A protein surface that mixes greasy and charged side chains poses a double problem. A binder must cover the nonpolar groups closely, yet any polar group that it strips of water needs a new partner. The site considered here, on a peptidoglycan-recognition protein from Venerida, is such a surface, and the binder is a nanobody. All structures and effects on binding described below come from a structure prediction model, and none from a laboratory experiment.

Target sequence: MHVYSMCVILCLATYTVHGRHVGSCSGITFVTRAQWGAREPKSTADINVPVPEFFVHHTDTHECFNISECCAMMRGIQDFHMDVRKWDDIGYNFLVGEDGNVYEGRGWTHVGAQVKGYNSKSFGTSIIGNYMKILPNVKALSALKSLLECGVELGNISPKYRLYGHRDAGHTTDCPGDVLYSEIRRWPHYSHEPPQHASLLAFTAKSALGARLHSLEDGNKLTS

Starting nanobody: EVQLVESGGGLVQAGGSLRLFCAASGFTFSDYSMAWLRQAPGKRREWVALIFTRGKTNYADSVKDRFTISRDNAKNTVSLQMNSLKPEDTAIYFCARYRGIVIDLWGQGTQVTVSS

Residues are numbered sequentially along each chain, not by an antibody scheme. On the target, helical residues from Met73 to Arg85 form the middle of the site, and loops contribute Arg39, Asp60, Thr61, His62 and Lys86.

In the starting model, the nanobody's CDR3 sets Tyr98 against target Phe80, Arg99 against His62, Ile101 against Ile77 and Phe80, and Val102 against Met73. Framework Trp47 covers target Asp83 and Val84, while Phe52 of CDR2 reaches target Leu222 and Thr223. Framework Arg44 lies near the like charge of target Arg39. Each step modifies the current lead, initially this design, and is compared with it.

## Step 1: Position 98

Tyr98→Trp, in CDR3, gives a far poorer predicted binder. The tyrosine rests against target Phe80, but with tryptophan the model finds no reliable placement for the nanobody. Both residues are aromatic, so the larger size of the indole or the loss of the hydroxyl may be responsible. Tyrosine stays.

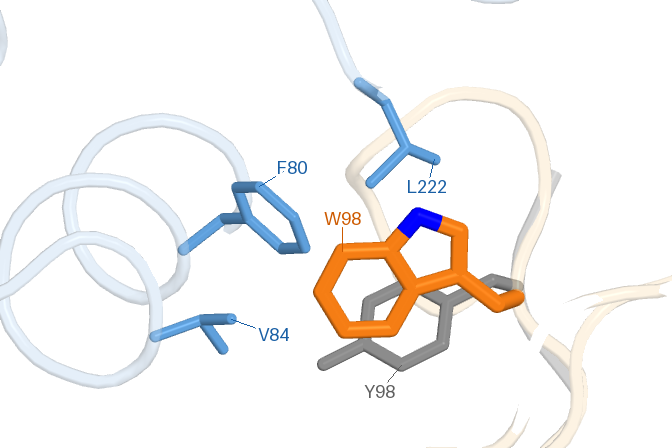
Tyr98→Trp laid onto the earlier pose near target Phe80, Val84 and Leu222, with the old side chain gray, the new one orange and target residues blue. Only one of the repeated predictions is pictured each time, with dashes for its possible hydrogen bonds; a bond that most other predictions lack is treated as absent in the text.

## Step 2: Position 101

Ile101→Glu, also in CDR3, is favored by the calculation. Isoleucine offers only nonpolar contact, to target Ile77 and Phe80. Glutamate gives up Ile77 but still lies along Phe80, and it adds contact and a hydrogen bond with His81 and a salt bridge with Arg85. The nanobody's Arg99 and Val102 also gain contact with target Thr61.

Glutamate probably suits this spot because its methylene groups can lean on a ring while its carboxylate reaches polar partners beyond. This variant becomes the current lead.

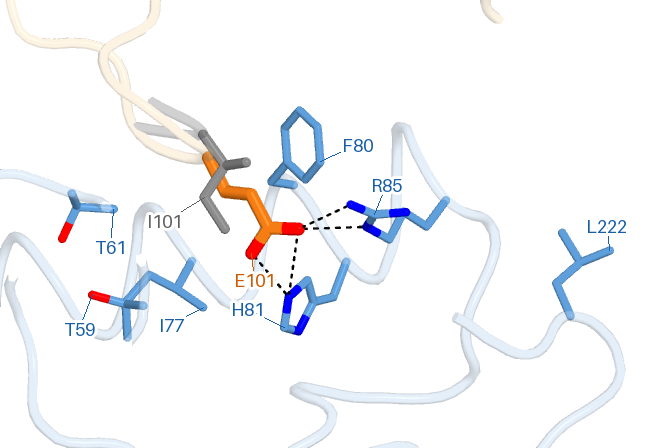
Ile101→Glu among target residues including Ile77, Phe80, His81 and Arg85.

## Step 3: Positions 53, 102 and 104

With Thr53→Pro/Val102→Ser/Asp104→Glu, the nanobody is a much poorer predicted binder. In CDR3, Val102 nestles among target Thr61, Met73, Gly76 and Ile77, whereas serine retains only Thr61. Glu104 makes fuller contact with target His62 than aspartate does, and Glu101 gains a hydrogen bond to target Tyr92. Position 53, in CDR2, has no persistent contact in either form.

Uncovering a largely nonpolar patch is a plausible cause, although proline could also distort CDR2, and the effects cannot be separated. All three substitutions are discarded.

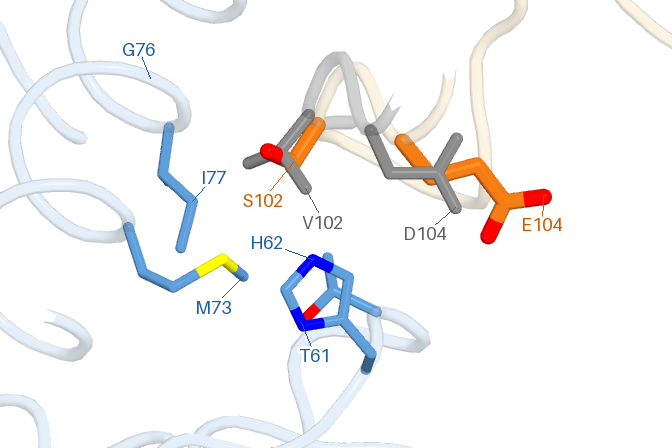
Val102→Ser/Asp104→Glu with target Thr61, His62, Met73, Gly76 and Ile77.

## Step 4: Position 100

The calculation strongly disfavors Gly100→Ile. This CDR3 glycine just grazes target Asp60 and Thr61, and the isoleucine variant cannot be docked with confidence. There may be little room for a side chain here, or the loop may need backbone angles that glycine adopts most easily. Glycine is kept.

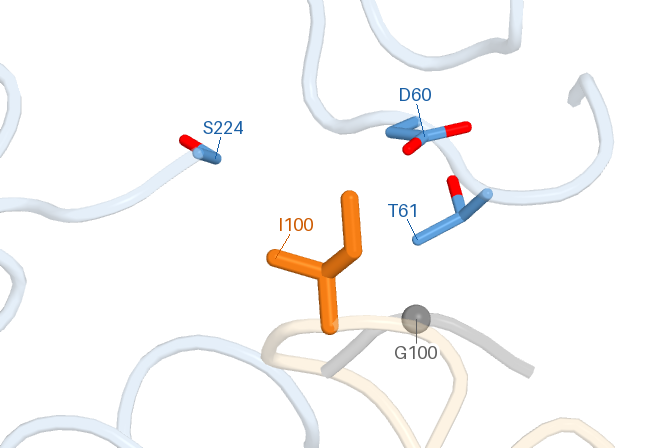
Gly100→Ile beside target Asp60, Thr61 and Ser224.

## Step 5: Position 59

Tyr59→Val, in CDR2, makes a poorer predicted binder. Tyrosine and valine both make only marginal contact with target Lys86, so the contacts do not explain the loss. The current lead is unchanged.

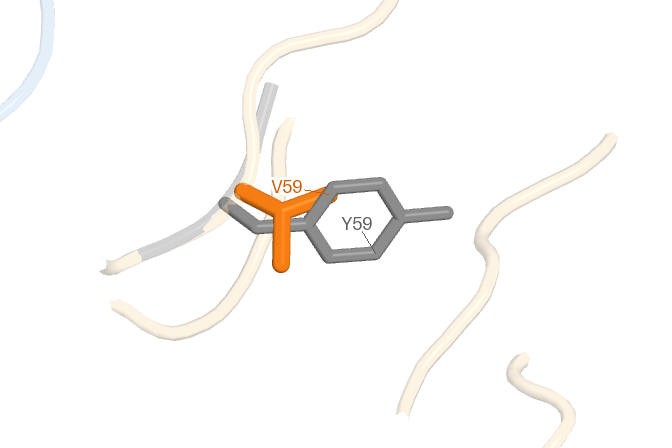
Tyr59→Val, with no target residue close enough to be drawn.

## Step 6: Positions 59, 100 and 101

Tyr59→Trp/Gly100→Tyr/Glu101→Gln is heavily disfavored by the calculation. No dependable pose emerges, so the new side chains have no contacts to examine. Glutamine can form hydrogen bonds but lacks the charge for a salt bridge to target Arg85, and tyrosine puts a large ring where glycine skirts target Asp60 and Thr61. Either could be costly, and a contribution from Trp59 cannot be excluded. The set is dropped.

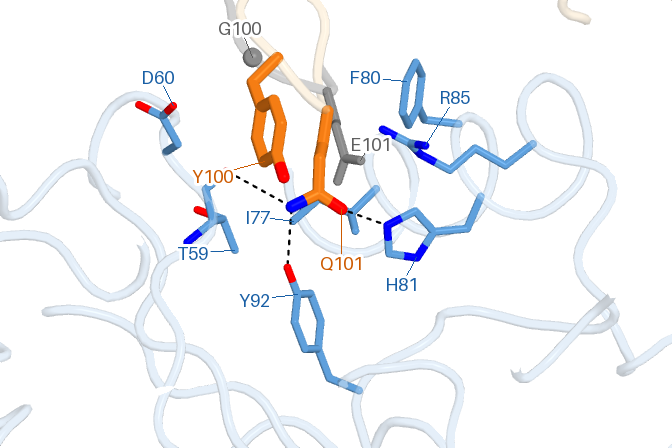
Gly100→Tyr/Glu101→Gln with target residues including Asp60, Phe80, His81 and Arg85.

## Step 7: Position 52

Phe52→Tyr, in CDR2, yields a better predicted binder. In the current lead, the phenylalanine no longer has a persistent contact with the target. Tyrosine brushes target Phe80 and Val84, and the nanobody shifts its pose.

A hydroxyl makes the side chain longer and more comfortable at a partly wet edge. The new contacts are faint, however, so the gain may owe more to the repositioning. Tyr52 is carried forward.

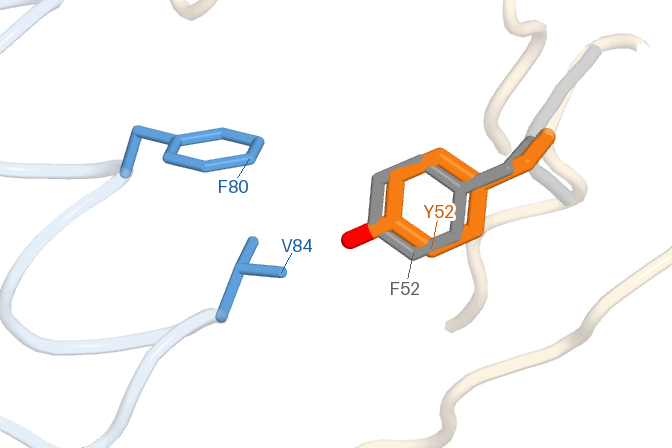
Phe52→Tyr near target Phe80 and Val84.

## Step 8: Positions 29 and 33

The CDR1 pair Phe29→Val/Ser33→Trp is favored by the calculation. Position 29 stays clear of the target before and after. Ser33 also has no lasting contact, but tryptophan reaches target Phe80, Asn220 and Thr223. Elsewhere, a salt bridge between the nanobody's Asp61 and target Lys86 is lost.

A broad indole can span a gap that serine leaves open, which makes added cover over Phe80 an attractive explanation. Neither substitution is tested alone, so the credit belongs to the pair, and both enter the current lead.

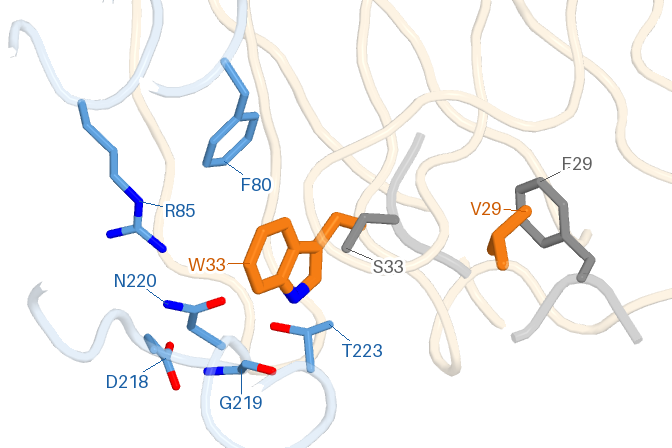
Phe29→Val/Ser33→Trp with target residues including Phe80, Asn220 and Thr223.

## Step 9: Position 101

Glu101→Phe produces a far poorer predicted binder. The ring lies against target Thr59, Phe80 and Arg85, but it can replace neither the hydrogen bond to His81 nor the salt bridge to Arg85. Together with step 2, this suggests that pairing with the polar groups is worth more here than nonpolar contact alone. Glutamate remains.

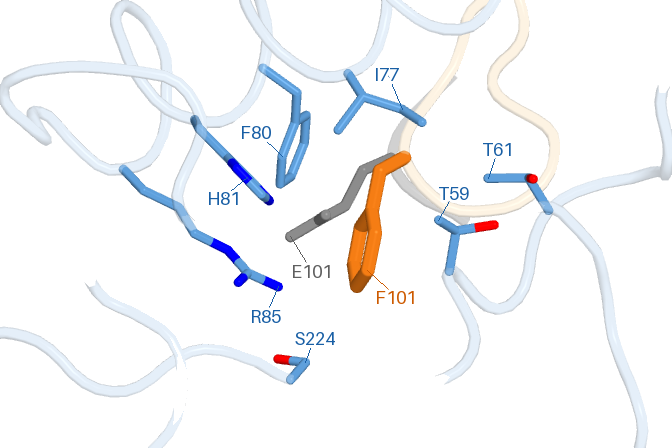
Glu101→Phe with target residues including Thr59, Phe80, His81 and Arg85.

## Step 10: Positions 50, 103 and 104

The conservative set Leu50→Ile/Ile103→Val/Asp104→Glu gives a better predicted binder. In CDR2, isoleucine keeps leucine's contact with target Phe80. In CDR3, Val103 lightly meets target His62, where isoleucine has no regular contact, while position 104 loses its own slight contact with that histidine. The nanobody's Asp61 regains its salt bridge to target Lys86, and Arg99 comes back against target Thr61.

Small changes in shape seem to let the surrounding interface settle, though no single substitution can be credited. All three are adopted. Glu104, part of the disfavored set in step 3, is evidently tolerable in this setting.

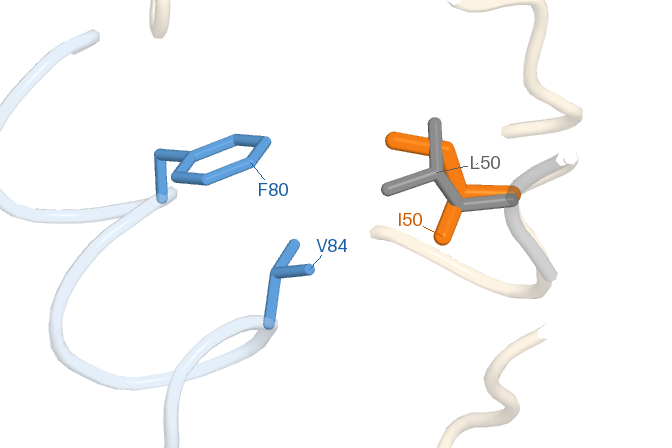
Leu50→Ile beside target Phe80 and Val84.

## Step 11: Position 99

Arg99→Asn, in CDR3, is strongly disfavored by the calculation. Arginine stretches across target Thr61 and His62, while the shorter asparagine reaches only Thr61. No salt bridge is seen for this arginine, so its value may lie in its length and flat guanidinium group, although a longer-range effect of its charge is possible. Arginine is retained.

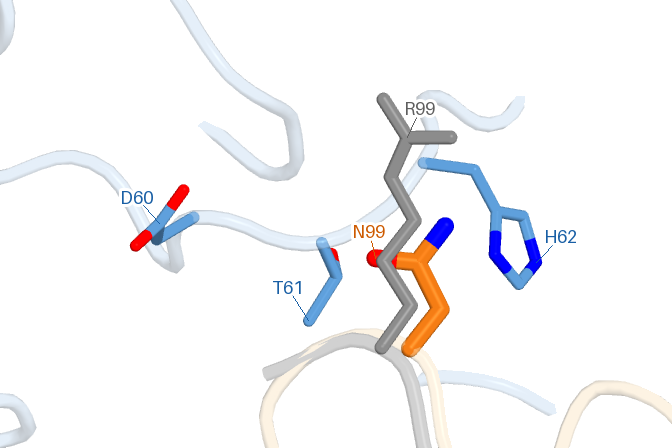
Arg99→Asn next to target Asp60, Thr61 and His62.

## Step 12: Position 50

Ile50→Val leaves the nanobody a poorer predicted binder. Isoleucine presses against target Phe80, but valine, one carbon smaller, loses that contact and only skims Val84. Since leucine also reaches Phe80, the likely requirement is an aliphatic side chain long enough to meet the ring. Ile50 stays.

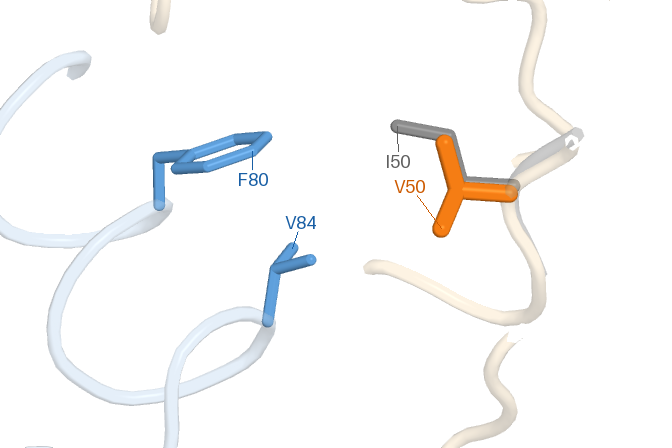
Ile50→Val with target Phe80 and Val84.

## Step 13: Positions 59, 99 and 100

For Tyr59→Arg/Arg99→Ser/Gly100→Pro, the result is a much poorer predicted binder. The nanobody takes up a different pose. Position 59 loses the backbone hydrogen bond that it makes with target Lys86 in the current lead. Ser99 meets target Phe80 instead of Thr61 and His62, and Pro100 lies against target Thr61, Ile77 and Phe80.

Proline touches more of the target than glycine does, but its rigid ring may reshape CDR3 just as the long arginine is removed. The blame cannot be divided, and none of these substitutions is kept.

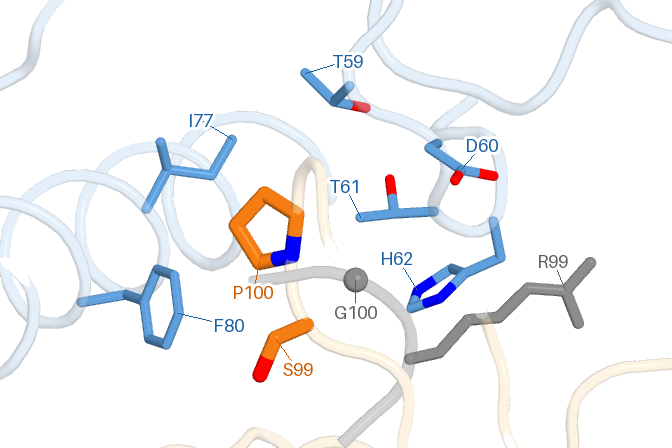
Arg99→Ser/Gly100→Pro with target residues including Thr61, His62, Ile77 and Phe80.

## Step 14: Positions 99 and 101

The calculation disfavors Arg99→Met/Glu101→Lys by a wide margin. It settles on no trustworthy arrangement of the complex. In the lead's pose, lysine would bring a positive charge toward target Arg85 in place of a salt bridge, and methionine would offer target Thr61 and His62 a long chain without a guanidinium group. Charge repulsion is a reasonable suspect, but it is not isolated here. The current lead stands.

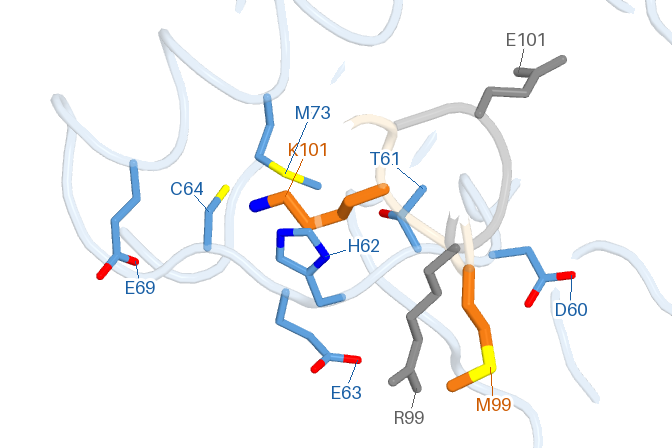
Arg99→Met/Glu101→Lys laid onto the earlier pose, with target residues including Asp60, Thr61, His62 and Met73.

## Step 15: Positions 98 and 100

Tyr98→Leu/Gly100→Trp is a far poorer predicted binder than the current lead. Its placement on the target is too uncertain to interpret. Leucine removes an aromatic partner of target Phe80, and tryptophan adds great bulk where glycine passes target Asp60 and Thr61. The result agrees with the idea that position 100 has little room or needs flexibility, but it cannot show how leucine alone would fare. Both are set aside.

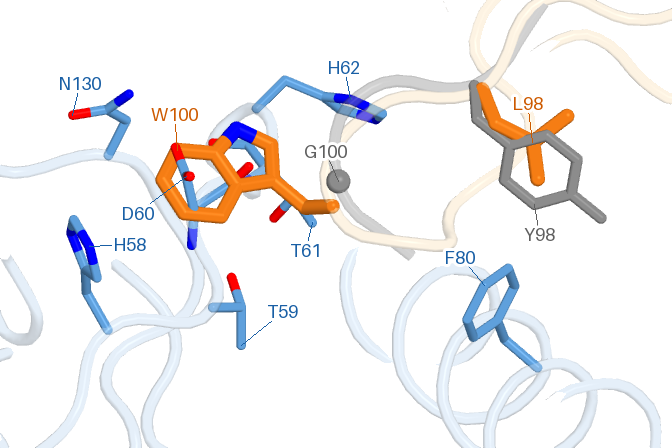
Tyr98→Leu/Gly100→Trp laid onto the earlier pose, with target residues including Asp60, Thr61 and Phe80.

## Step 16: Position 103

Val103→His, in CDR3, is sharply disfavored by the calculation. Both side chains make only glancing contact with target His62, and the nanobody's Gly100 even gains a hydrogen bond between its backbone and that of target Asp60. These contacts do not account for the loss. Perhaps a branched aliphatic residue, isoleucine or valine, supports the loop better than a polar ring does. Valine stays.

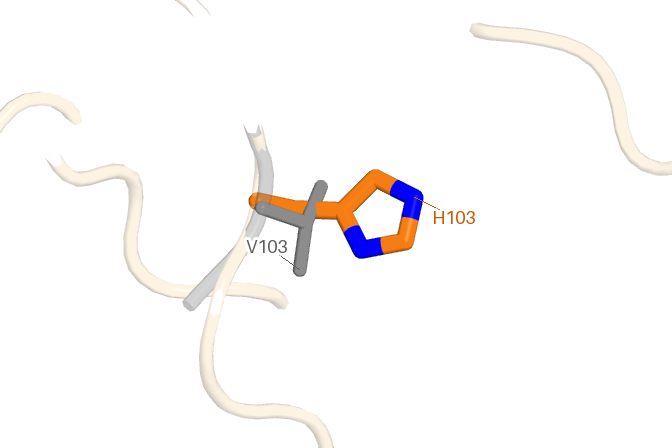
Val103→His with the old binder laid onto the new pose and no target residue close enough to be drawn.

## Step 17: Position 59

With Tyr59→Thr, the nanobody is about as good a predicted binder as before. Threonine has no steady interaction with the target, so the backbone hydrogen bond to target Lys86 seems dispensable, as does the aromatic ring. The similarly sized valine is disfavored in step 5, but in an earlier lead, so the difference could reflect either the hydroxyl or the setting. The current lead keeps tyrosine.

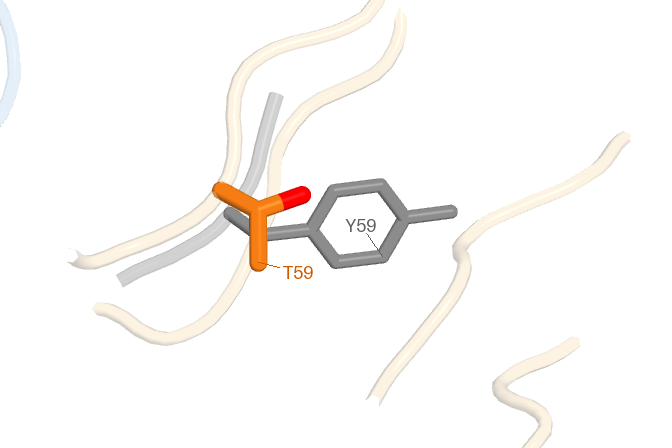
Tyr59→Thr, with no target residue near enough to be shown.

## The resulting design

The best design overall is the one from step 10. It carries Phe29→Val/Ser33→Trp/Leu50→Ile/Phe52→Tyr/Ile101→Glu/Ile103→Val/Asp104→Glu, is a far better predicted binder than the starting nanobody, and has a confidently modelled interface.

Final nanobody: EVQLVESGGGLVQAGGSLRLFCAASGFTVSDYWMAWLRQAPGKRREWVAIIYTRGKTNYADSVKDRFTISRDNAKNTVSLQMNSLKPEDTAIYFCARYRGEVVELWGQGTQVTVSS

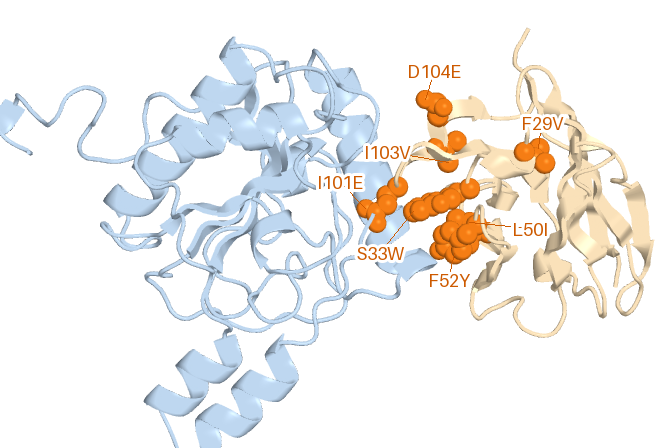
The whole final complex, with the target pale blue, the binder pale orange and side chains that differ from the start as orange spheres.

## What the target asks of a binder

The predictions favor surrounding target Phe80 with aromatic and aliphatic groups: tyrosine at nanobody position 98, isoleucine or leucine at 50, and tryptophan at 33, the last supported only as part of a pair. Tyrosine is preferred to phenylalanine at 52. Beside this cluster, they favor glutamate at 101, which lies along Phe80 while pairing with target His81 and Arg85.

In the rest of CDR3, the favored residues are arginine at 99 across target Thr61 and His62, glycine at 100, and valine at 103. Val102 covers target Thr61, Met73, Gly76 and Ile77, although it is never varied alone.

Other modelled contacts are untested by substitution. The nanobody's Trp47 covers target Asp83 and Val84, Asn58 hydrogen-bonds to the backbone of Val84, and Asp61 pairs with Lys86. Its Arg44 forms salt bridges with target Asp79 and Asp83 despite lying against Arg39.

The predictions argue against tryptophan at 98, shortening the side chain at 50 or 99, histidine at 103 and loss of the negative charge at 101. Every design that replaces Gly100 is also disfavored. Added bulk appears in a favored design where it fills an open gap, but elsewhere the calculation prefers a close match of length and charge.